# Designing a nanobody against a flavin reductase

An arginine on a helix, its positive charge set among acidic, polar and nonpolar neighbors, is the most distinctive residue of the site examined here. It belongs to flavin reductase (NADH)/cob(II)yrinic acid a,c-diamide reductase from Pseudomonadota, and the binder is a 116-residue nanobody. Every structure and binding effect described is computed, and none is measured.

Target sequence: MIQPATDQLTDDFRSAMRQLAATVNIITAGEGDQRRGLTATAVCSMSLTPPSMLVCVNRFGEAHKAITSAGSFCVNILADRQREVAMRFAGQIGHMGEDKFAPYRWTSLATGAPALDDAMANLDCEIATVSETDSHSIFIGNVKAIRFGPETSPLLHYNRNFFTLANQNAL

Starting nanobody: EVQLQASGGGLVQAGGSLRLSCAASRSLYGIVLNGWYRQAPGKQRELVASILSDGSTKYPDSVKGRFAISRDNAENTVYLQMNSLKPEDTAVYYCNTENEEFFRFWGQGTQVTVSS

The two are predicted to dock like this:
Amino acid sequence: MIQPATDQLTDDFRSAMRQLAATVNIITAGEGDQRRGLTATAVCSMSLTPPSMLVCVNRFGEAHKAITSAGSFCVNILADRQREVAMRFAGQIGHMGEDKFAPYRWTSLATGAPALDDAMANLDCEIATVSETDSHSIFIGNVKAIRFGPETSPLLHYNRNFFTLANQNAL
Amino acid sequence: EVQLQASGGGLVQAGGSLRLSCAASRSLYGIVLNGWYRQAPGKQRELVASILSDGSTKYPDSVKGRFAISRDNAENTVYLQMNSLKPEDTAVYYCNTENEEFFRFWGQGTQVTVSS
Repeated sequence: MIQPATDQLTDDFRSAMRQLAATVNIITAGEGDQRRGLTATAVCSMSLTPPSMLVCVNRFGEAHKAITSAGSFCVNILADRQREVAMRFAGQIGHMGEDKFAPYRWTSLATGAPALDDAMANLDCEIATVSETDSHSIFIGNVKAIRFGPETSPLLHYNRNFFTLANQNAL
Repeated sequence: EVQLQASGGGLVQAGGSLRLSCAASRSLYGIVLNGWYRQAPGKQRELVASILSDGSTKYPDSVKGRFAISRDNAENTVYLQMNSLKPEDTAVYYCNTENEEFFRFWGQGTQVTVSS
């Protein structure tokens, strides 16, 4: 029997990804009523020379067009109390486009991309490189400005749930 | 607070049928999994059907052959067809979605009551 077990591989992949703990971020782009954003965990540093970020974004979401059109994006690293923001920008029920932004406060740093107030950090990036697949684009952005928020614990996603760090004891 | 809207519950005689609907928020781009769950009083919530974006489905043995999940892409609505209902199917039924980042979104429940 050589038939690939597509359903089994997909199930195993989903099970494996539940074990991949990640920080929760909002990726934002655009200005005014054209601003868009999405919740993302596919985010990492790219390089220190120059300071740069890598984000992986679904090509069929509203944020992808805003990032591409603006040539920039902001990475907003969420604090533990910002779970509601994460859910809203993950596409929780009914909110689209600029309406997602209304409950929160945003600042512009260098590129015009919205920077979420009270996030742990905002990394405001200009796009340097784009690599594309059929479903996603990988954006590499050179960091042009950084803002830090209040010292607090990060918002984490693990095993299909949101978490924070208790006591923050290092191992 | 925004939630998925499950509907279609009600009172039905044993052996009857019901069709539940879940009007998923259409703002949820990248929905890769939809599920129906049920919870009877004093019990934990249990899966009764799931469907992936490619159309593949799964059912626990307790409902196989009686329940069918489907997804209407034009309406972004997920359905649960429940046939040959039994009193033990009495529960609050919930739908959920899971996006490509594995974030889960739950709806409010709809009551299904199966009388003998």

Numbering is sequential along each chain, with no antibody scheme applied. The arginine is target Arg14, and in the starting model it forms a salt bridge with Glu98 of the nanobody's third binding loop, CDR3. Target residues are labeled as such throughout, and all others belong to the nanobody. Each round makes replacements in the running best and is compared with it.

## Round 1

With glutamine in place of Ser27, histidine in place of Tyr29 and serine in place of Leu33, all in CDR1, predicted affinity falls. Tyr29 originally rests against target Asn58 and Gly61, Leu33 grazes target Arg14, and Ser27 has no lasting partner. The variant cannot be placed reliably, so the loss cannot be traced to any one replacement.

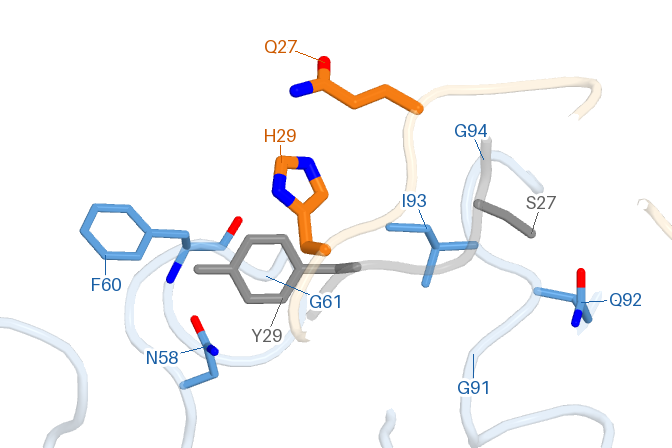
Histidine at 29 and glutamine at 27 near target Asn58, Gly61 and Gln92, with old side chains gray, new ones orange and target residues blue. Only one of the repeated predictions is pictured each time, with dashes for its possible hydrogen bonds; only those that persist from model to model count as bonds in the text.

## Round 2

Arginine in place of Ser27 (CDR1), with arginine in place of Glu101 and leucine in place of Phe102 (CDR3), leaves predicted affinity about level. The nanobody shifts, and Arg27 finds no steady partner. Arg101 gives up the glutamate's hydrogen bonds to target Thr41, while Leu102 keeps contact with target Met17 and exchanges target Arg14 for Arg18 and Arg160. Those hydrogen bonds and the aromatic ring appear dispensable in this combination. The starting design is retained.

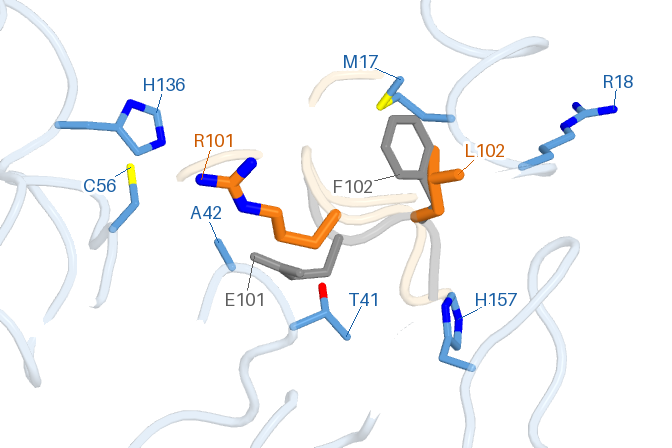
Leucine at 102 and arginine at 101 with target Met17, Arg18 and Thr41.

## Round 3

Lysine in place of Tyr29 (CDR1), tyrosine in place of Glu98 and methionine in place of Phe102 (CDR3) are together strongly disfavored by the calculation. No dependable model results. Tyrosine cannot reproduce the salt bridges from Glu98 to target Arg14 and Arg160, a plausible cause, although the aromatic contacts at 29 and 102 change too.

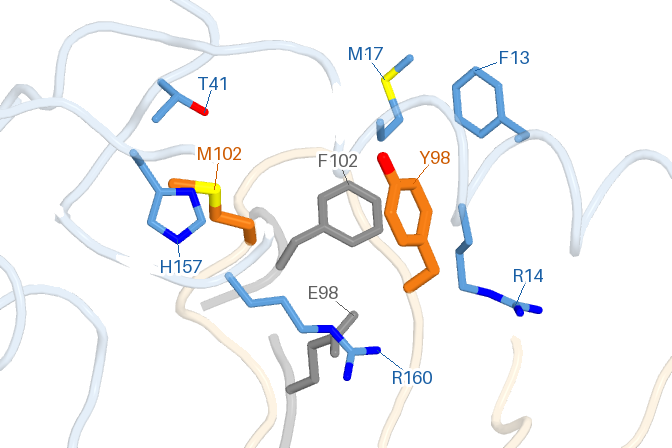
Methionine at 102 and tyrosine at 98 with target Arg14, Met17 and Arg160.

## Round 4

A variant with arginine in place of Tyr29 (CDR1), valine in place of Glu101 and glutamine in place of Arg104 (CDR3) comes out behind in the prediction. Glutamine would remove a positive charge lying beside target Arg160, but the tyrosine ring and the glutamate's bonds to target Thr41 also go. With the binding mode uncertain, these effects cannot be separated.

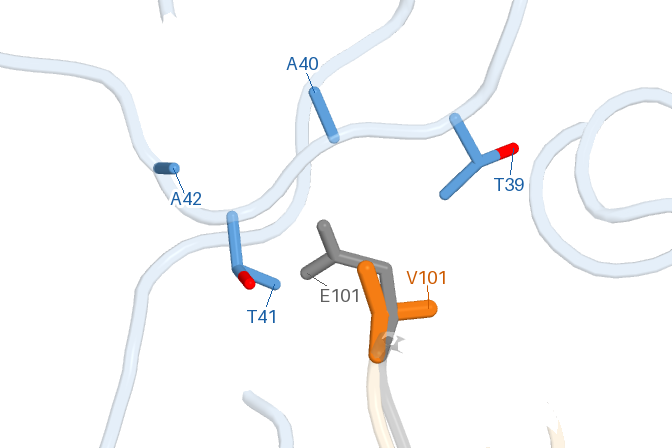
Valine at 101 beside target Thr39, Ala40 and Thr41.

## Round 5

Phenylalanine in place of Tyr29 in CDR1 makes no appreciable difference to predicted affinity. In a shifted arrangement, the ring still meets target Asn58 and Gly61 and adds target Phe60, while Arg26 reaches target Gly94. The ring therefore seems to serve without its hydroxyl. The running best keeps tyrosine.

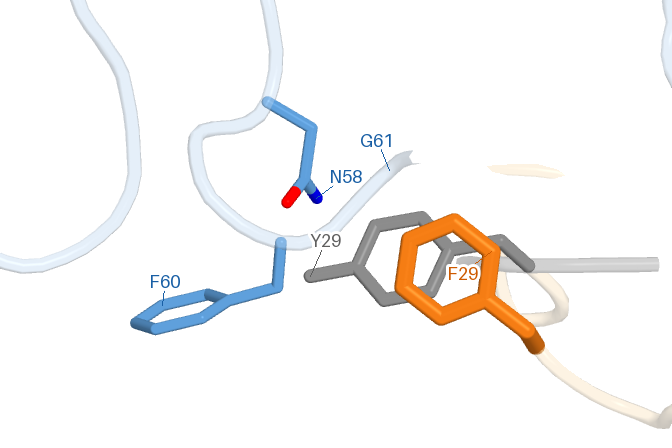
Phenylalanine at 29 with target Asn58, Phe60 and Gly61.

## Round 6

Threonine in place of Glu101, isoleucine in place of Phe103 and glutamine in place of Arg104, all in CDR3, are predicted to destabilize the complex greatly. Phe103 normally sits among target Thr39, Thr41, Ala90, His157 and Phe162. A smaller, branched side chain may fill that pocket poorly, but the variant has no trustworthy placement and its other replacements may contribute.

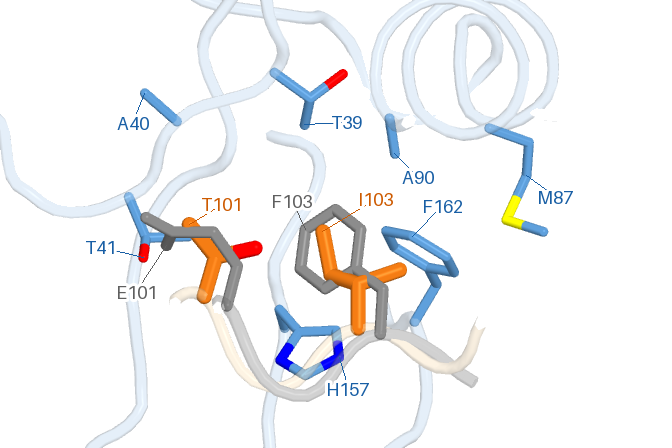
Isoleucine at 103 and threonine at 101 with target Thr41, Ala90, His157 and Phe162.

## Round 7

Aspartate in place of Glu98 in CDR3 is expected to reduce affinity. The charge is preserved, yet the complex is no longer modeled with confidence. Aspartate is one methylene shorter, which suggests that the acid needs the full reach of glutamate to engage target Arg14 and Arg160.

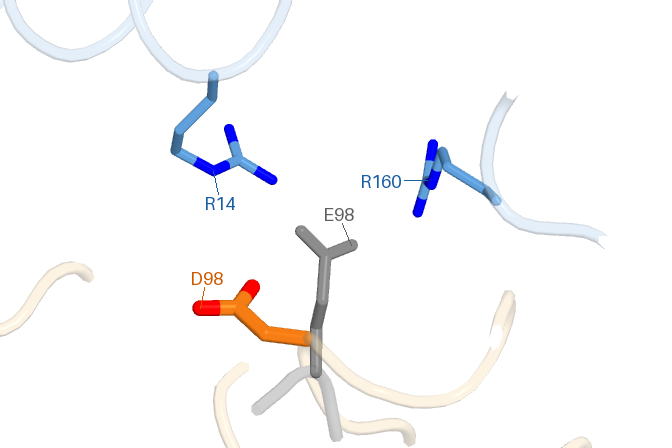
Aspartate at 98, laid onto the earlier design's pose, with target Arg14 and Arg160.

## Round 8

With tyrosine in place of Arg26 (CDR1), leucine in place of Tyr59 (CDR2) and glutamate in place of Arg104 (CDR3), predicted affinity rises. Position 104 previously held a like charge against target Arg160 and now forms a salt bridge with it. As the nanobody resettles, Tyr26 meets target Gly94 and Glu98 gains a bridge to target Arg18; position 59 stays out of contact. The charge reversal is the most natural explanation, though it is not tested alone. All three replacements enter the running best.

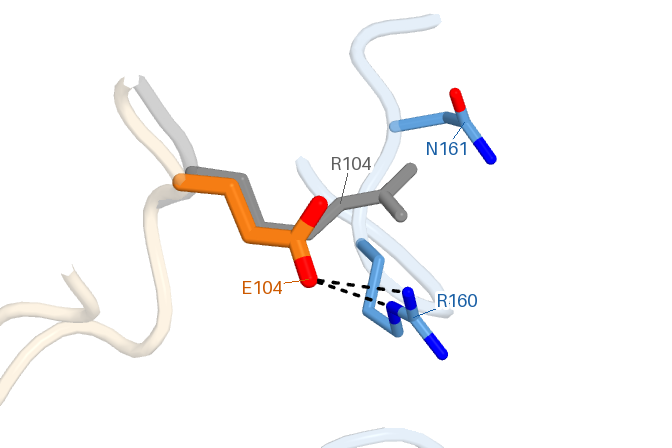
Glutamate at 104 with target Arg160 and Asn161.

## Round 9

Histidine in place of Tyr26 and arginine in place of Tyr29 (CDR1), with aspartate in place of Glu98 (CDR3), come out far behind in the prediction. The tyrosines had been covering target Gly94, Phe60 and Gly61, and the glutamate bridging target Arg14 and Arg18. The new contacts cannot be established, but the result agrees with round 7 on shortening the acid.

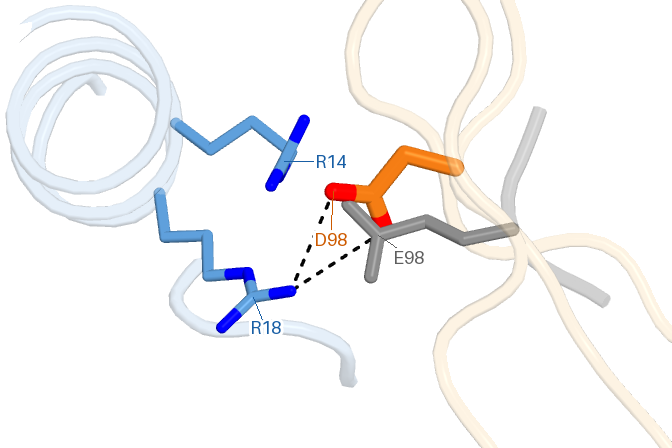
Aspartate at 98 with target Arg14 and Arg18.

## Round 10

Glutamate in place of Leu33 (CDR1), valine in place of Glu101 and glycine in place of Phe102 (CDR3) are together favored by the calculation. Leucine merely lay against target Arg14, whereas Glu33 also forms salt bridges with it and with target Arg18. Val101 keeps contact with target Ala40 but loses the bonds to target Thr41, and Gly102 gives up the ring's contacts with target Arg14 and Met17.

The nanobody moves, bringing Tyr26 and Ile31 against target Gln92. Better charge pairing may outweigh the lost contacts, although no replacement is isolated. All three are carried forward, including the valine that was part of the disfavored set in round 4.

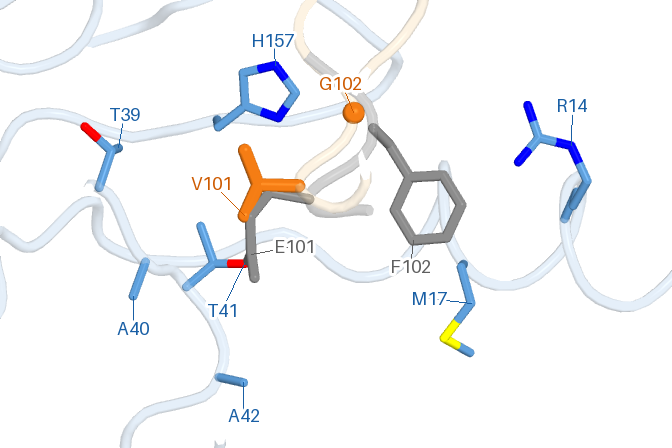
Valine at 101 and glycine at 102 with target Arg14, Met17, Ala40 and Thr41.

## Round 11

With aspartate in place of Tyr26 (CDR1), and asparagine in place of Leu52 and leucine in place of Gly55 (CDR2), predicted affinity falls sharply. Tyr26 and Leu52 had rested on target Gln92 and Arg14 respectively; their polar successors only brush the surface, and Leu55 finds no partner. The repositioned nanobody also loses the Glu33 bridge to target Arg18 and the Ser56 bond to target Thr6, so the cost seems spread across both loops.

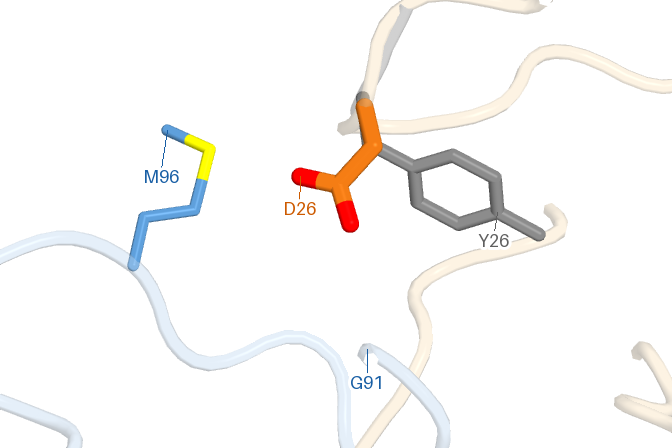
Aspartate at 26 with target Gly91 and Met96, the old binder laid onto the new pose.

## Round 12

Leucine in place of Tyr26 (CDR1), tyrosine in place of Thr57 (CDR2) and isoleucine in place of Gly102 (CDR3) are expected to reduce affinity substantially. In the running best, the backbone of Thr57 hydrogen-bonds to that of target Pro4 and Thr6. A bulky ring might disturb this close pairing, but the variant's position is too uncertain to tell.

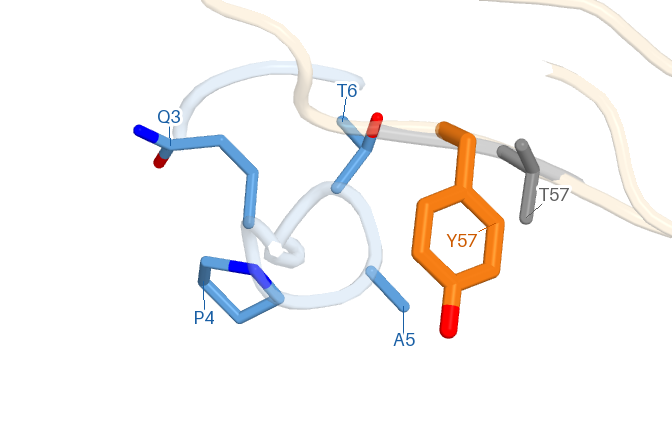
Tyrosine at 57 beside target Gln3, Pro4, Ala5 and Thr6.

## Round 13

Asparagine in place of Ser56 in CDR2 is disfavored by the calculation. Serine hydrogen-bonds to target Thr6, whereas asparagine turns to target Asp7, and neighboring Thr57 loses its backbone pairing with target Pro4 and Thr6. The new bond apparently fails to repay that loss.

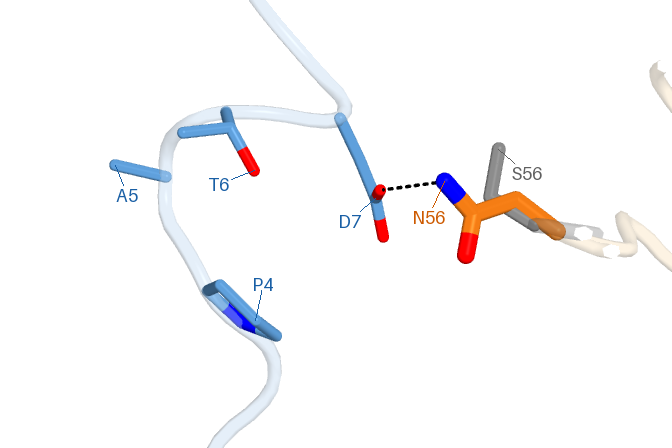
Asparagine at 56 with target Pro4, Thr6 and Asp7.

## Round 14

Leucine in place of Tyr26, asparagine in place of Tyr29 and histidine in place of Ile31, all in CDR1, are predicted to destabilize the complex. Leu26 trades target Gln92 for Gly91 and Ile93. Asn29 loses hold of target Phe60 and Gly61, and His31 of target Gln92. CDR3 gains some contacts, but these seem insufficient to offset the weaker coverage by CDR1.

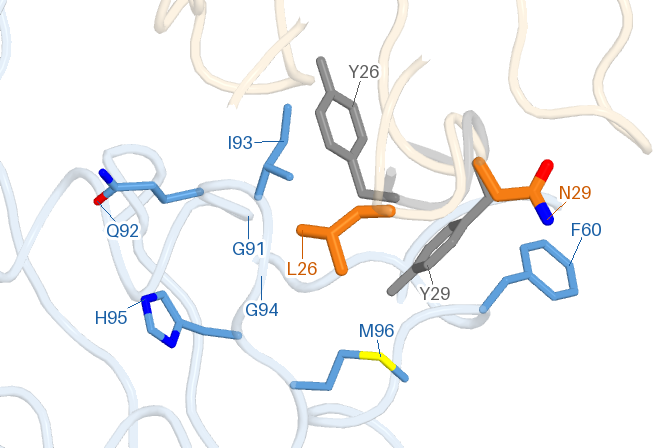
Leucine at 26 and asparagine at 29 with target Phe60, Gly91, Gln92 and Ile93.

## Round 15

Arginine in place of Ser56 in CDR2 comes out behind in the prediction. It forms salt bridges with target Asp7 and Asp11, but the serine's bond to target Thr6 disappears, as do the Thr57 backbone bond to target Pro4 and the Leu52 contact with target Arg14. As in round 13, a larger side chain seems to win new partners at its neighbors' expense.

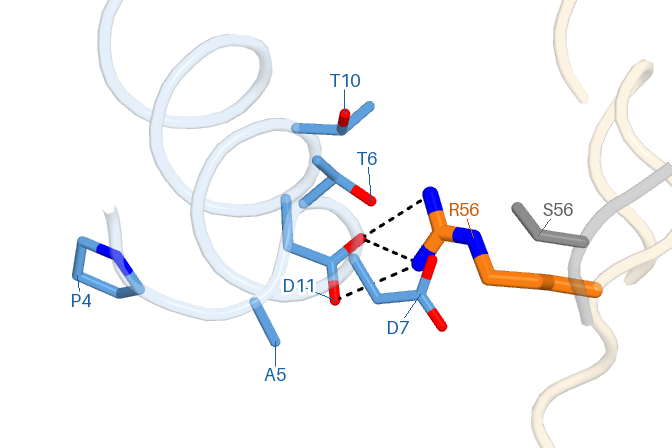
Arginine at 56 with target Thr6, Asp7 and Asp11.

## Round 16

Asparagine in place of Gly30 in CDR1 is predicted to stabilize the complex. Glycine had no steady partner, while the new amide hydrogen-bonds to target Gln92, and Tyr29 regains contact with target Asn58. The gain belongs to this single replacement and probably reflects a polar bond added without displacing others. Asn30 joins the running best.

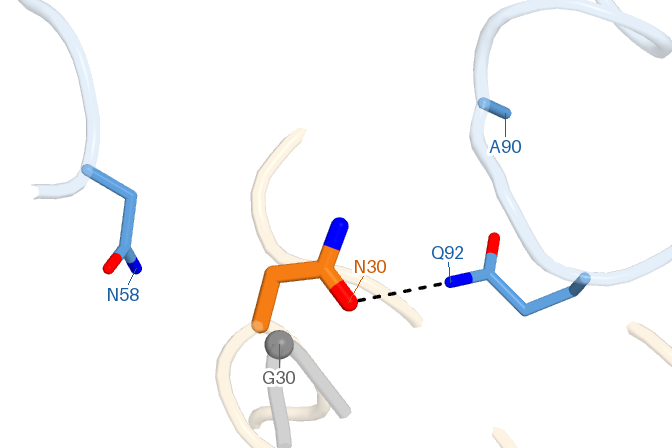
Asparagine at 30 with target Asn58, Ala90 and Gln92.

## Round 17

With arginine in place of Asn30 in CDR1, predicted affinity falls steeply. The bond to target Gln92 is lost and arginine finds no substitute. The nanobody shifts, pulling Tyr26 from target Gln92 and Tyr29 from target Asn58 and Phe60, and bringing Asp54 near the like charge of target Asp7. A long, charged side chain seems ill suited to this position.

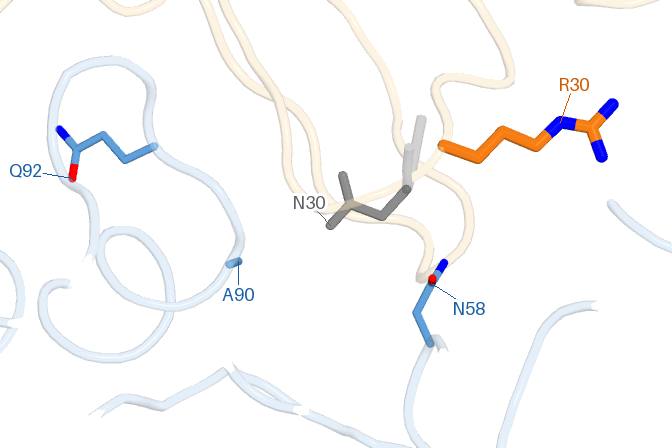
Arginine at 30 with target Asn58, Ala90 and Gln92.

## Round 18

Leucine in place of Ile51 in CDR2 is strongly disfavored by the calculation. Isoleucine only grazes target Gln3 and leucine has no steady contact, so direct contacts do not explain the size of the effect. The nanobody nevertheless moves, separating Asn30 and Ile31 from target Gln92 and Leu52 from target Arg14. Ile51 may help support the shape of the binding surface.

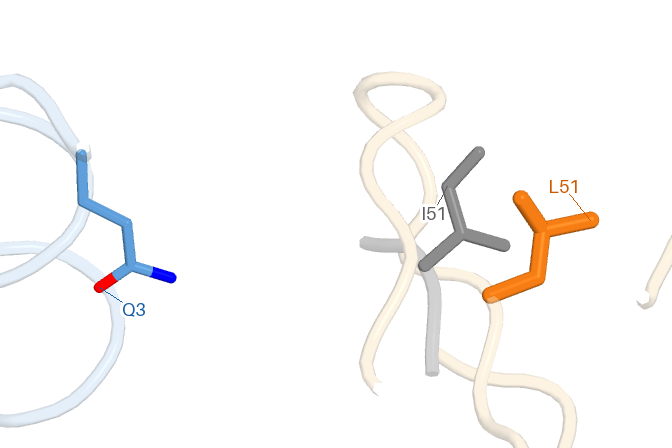
Leucine at 51 near target Gln3.

## What the target asks of a binder

The best design overall is that of round 16, which carries Tyr26, Asn30, Glu33, Leu59, Val101, Gly102 and Glu104. It comes out far ahead of the start in the prediction, and its interface is modeled with confidence.

Final nanobody: EVQLQASGGGLVQAGGSLRLSCAASYSLYNIVENGWYRQAPGKQRELVASILSDGSTKLPDSVKGRFAISRDNAENTVYLQMNSLKPEDTAVYYCNTENEVGFEFWGQGTQVTVSS

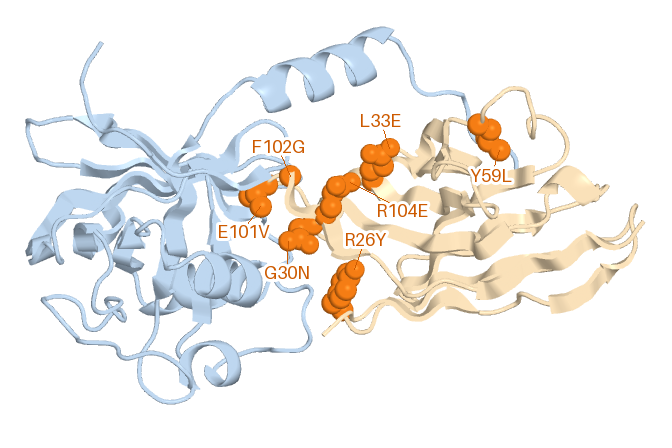
The whole final complex, with the target pale blue, the nanobody pale orange and side chains that differ from the start as orange spheres.

The predictions favor acidic side chains facing target Arg14, Arg18 and Arg160. Glu98 bridges all three and appears to need its full length. Glu33 pairs with target Arg14 and Glu104 with target Arg160, although each arrives with other replacements. Nearby, Lys58 supplies the opposite charge for target Asp11.

Elsewhere the models favor aromatic and nonpolar coverage. Phe103 occupies the pocket lined by target Thr39, Met87, Ala90, His157 and Phe162, and Phe105 lies against target Met87, Gln92 and Ile93. Tyrosine or phenylalanine at 29 suits target Asn58, Phe60 and Gly61, while Tyr26 and Ile31 flank target Gln92. Positions 101 and 102 can be small in the final combination.

Among polar contacts, the calculation favors asparagine at 30 for target Gln92 and a compact serine at 56 for target Thr6, which leaves the Thr57 backbone pairing intact. Asn99 and Glu100, never varied, add hydrogen bonds to target Gln92 and to target Asn58 and His136 respectively.

The predictions argue against aspartate at 98, arginine at 30, asparagine or arginine at 56, and leucine at 51. Less certainly, because the evidence comes from combined replacements, they also argue against losing the rings at 26, 29 and 103 or keeping a positive charge at 104.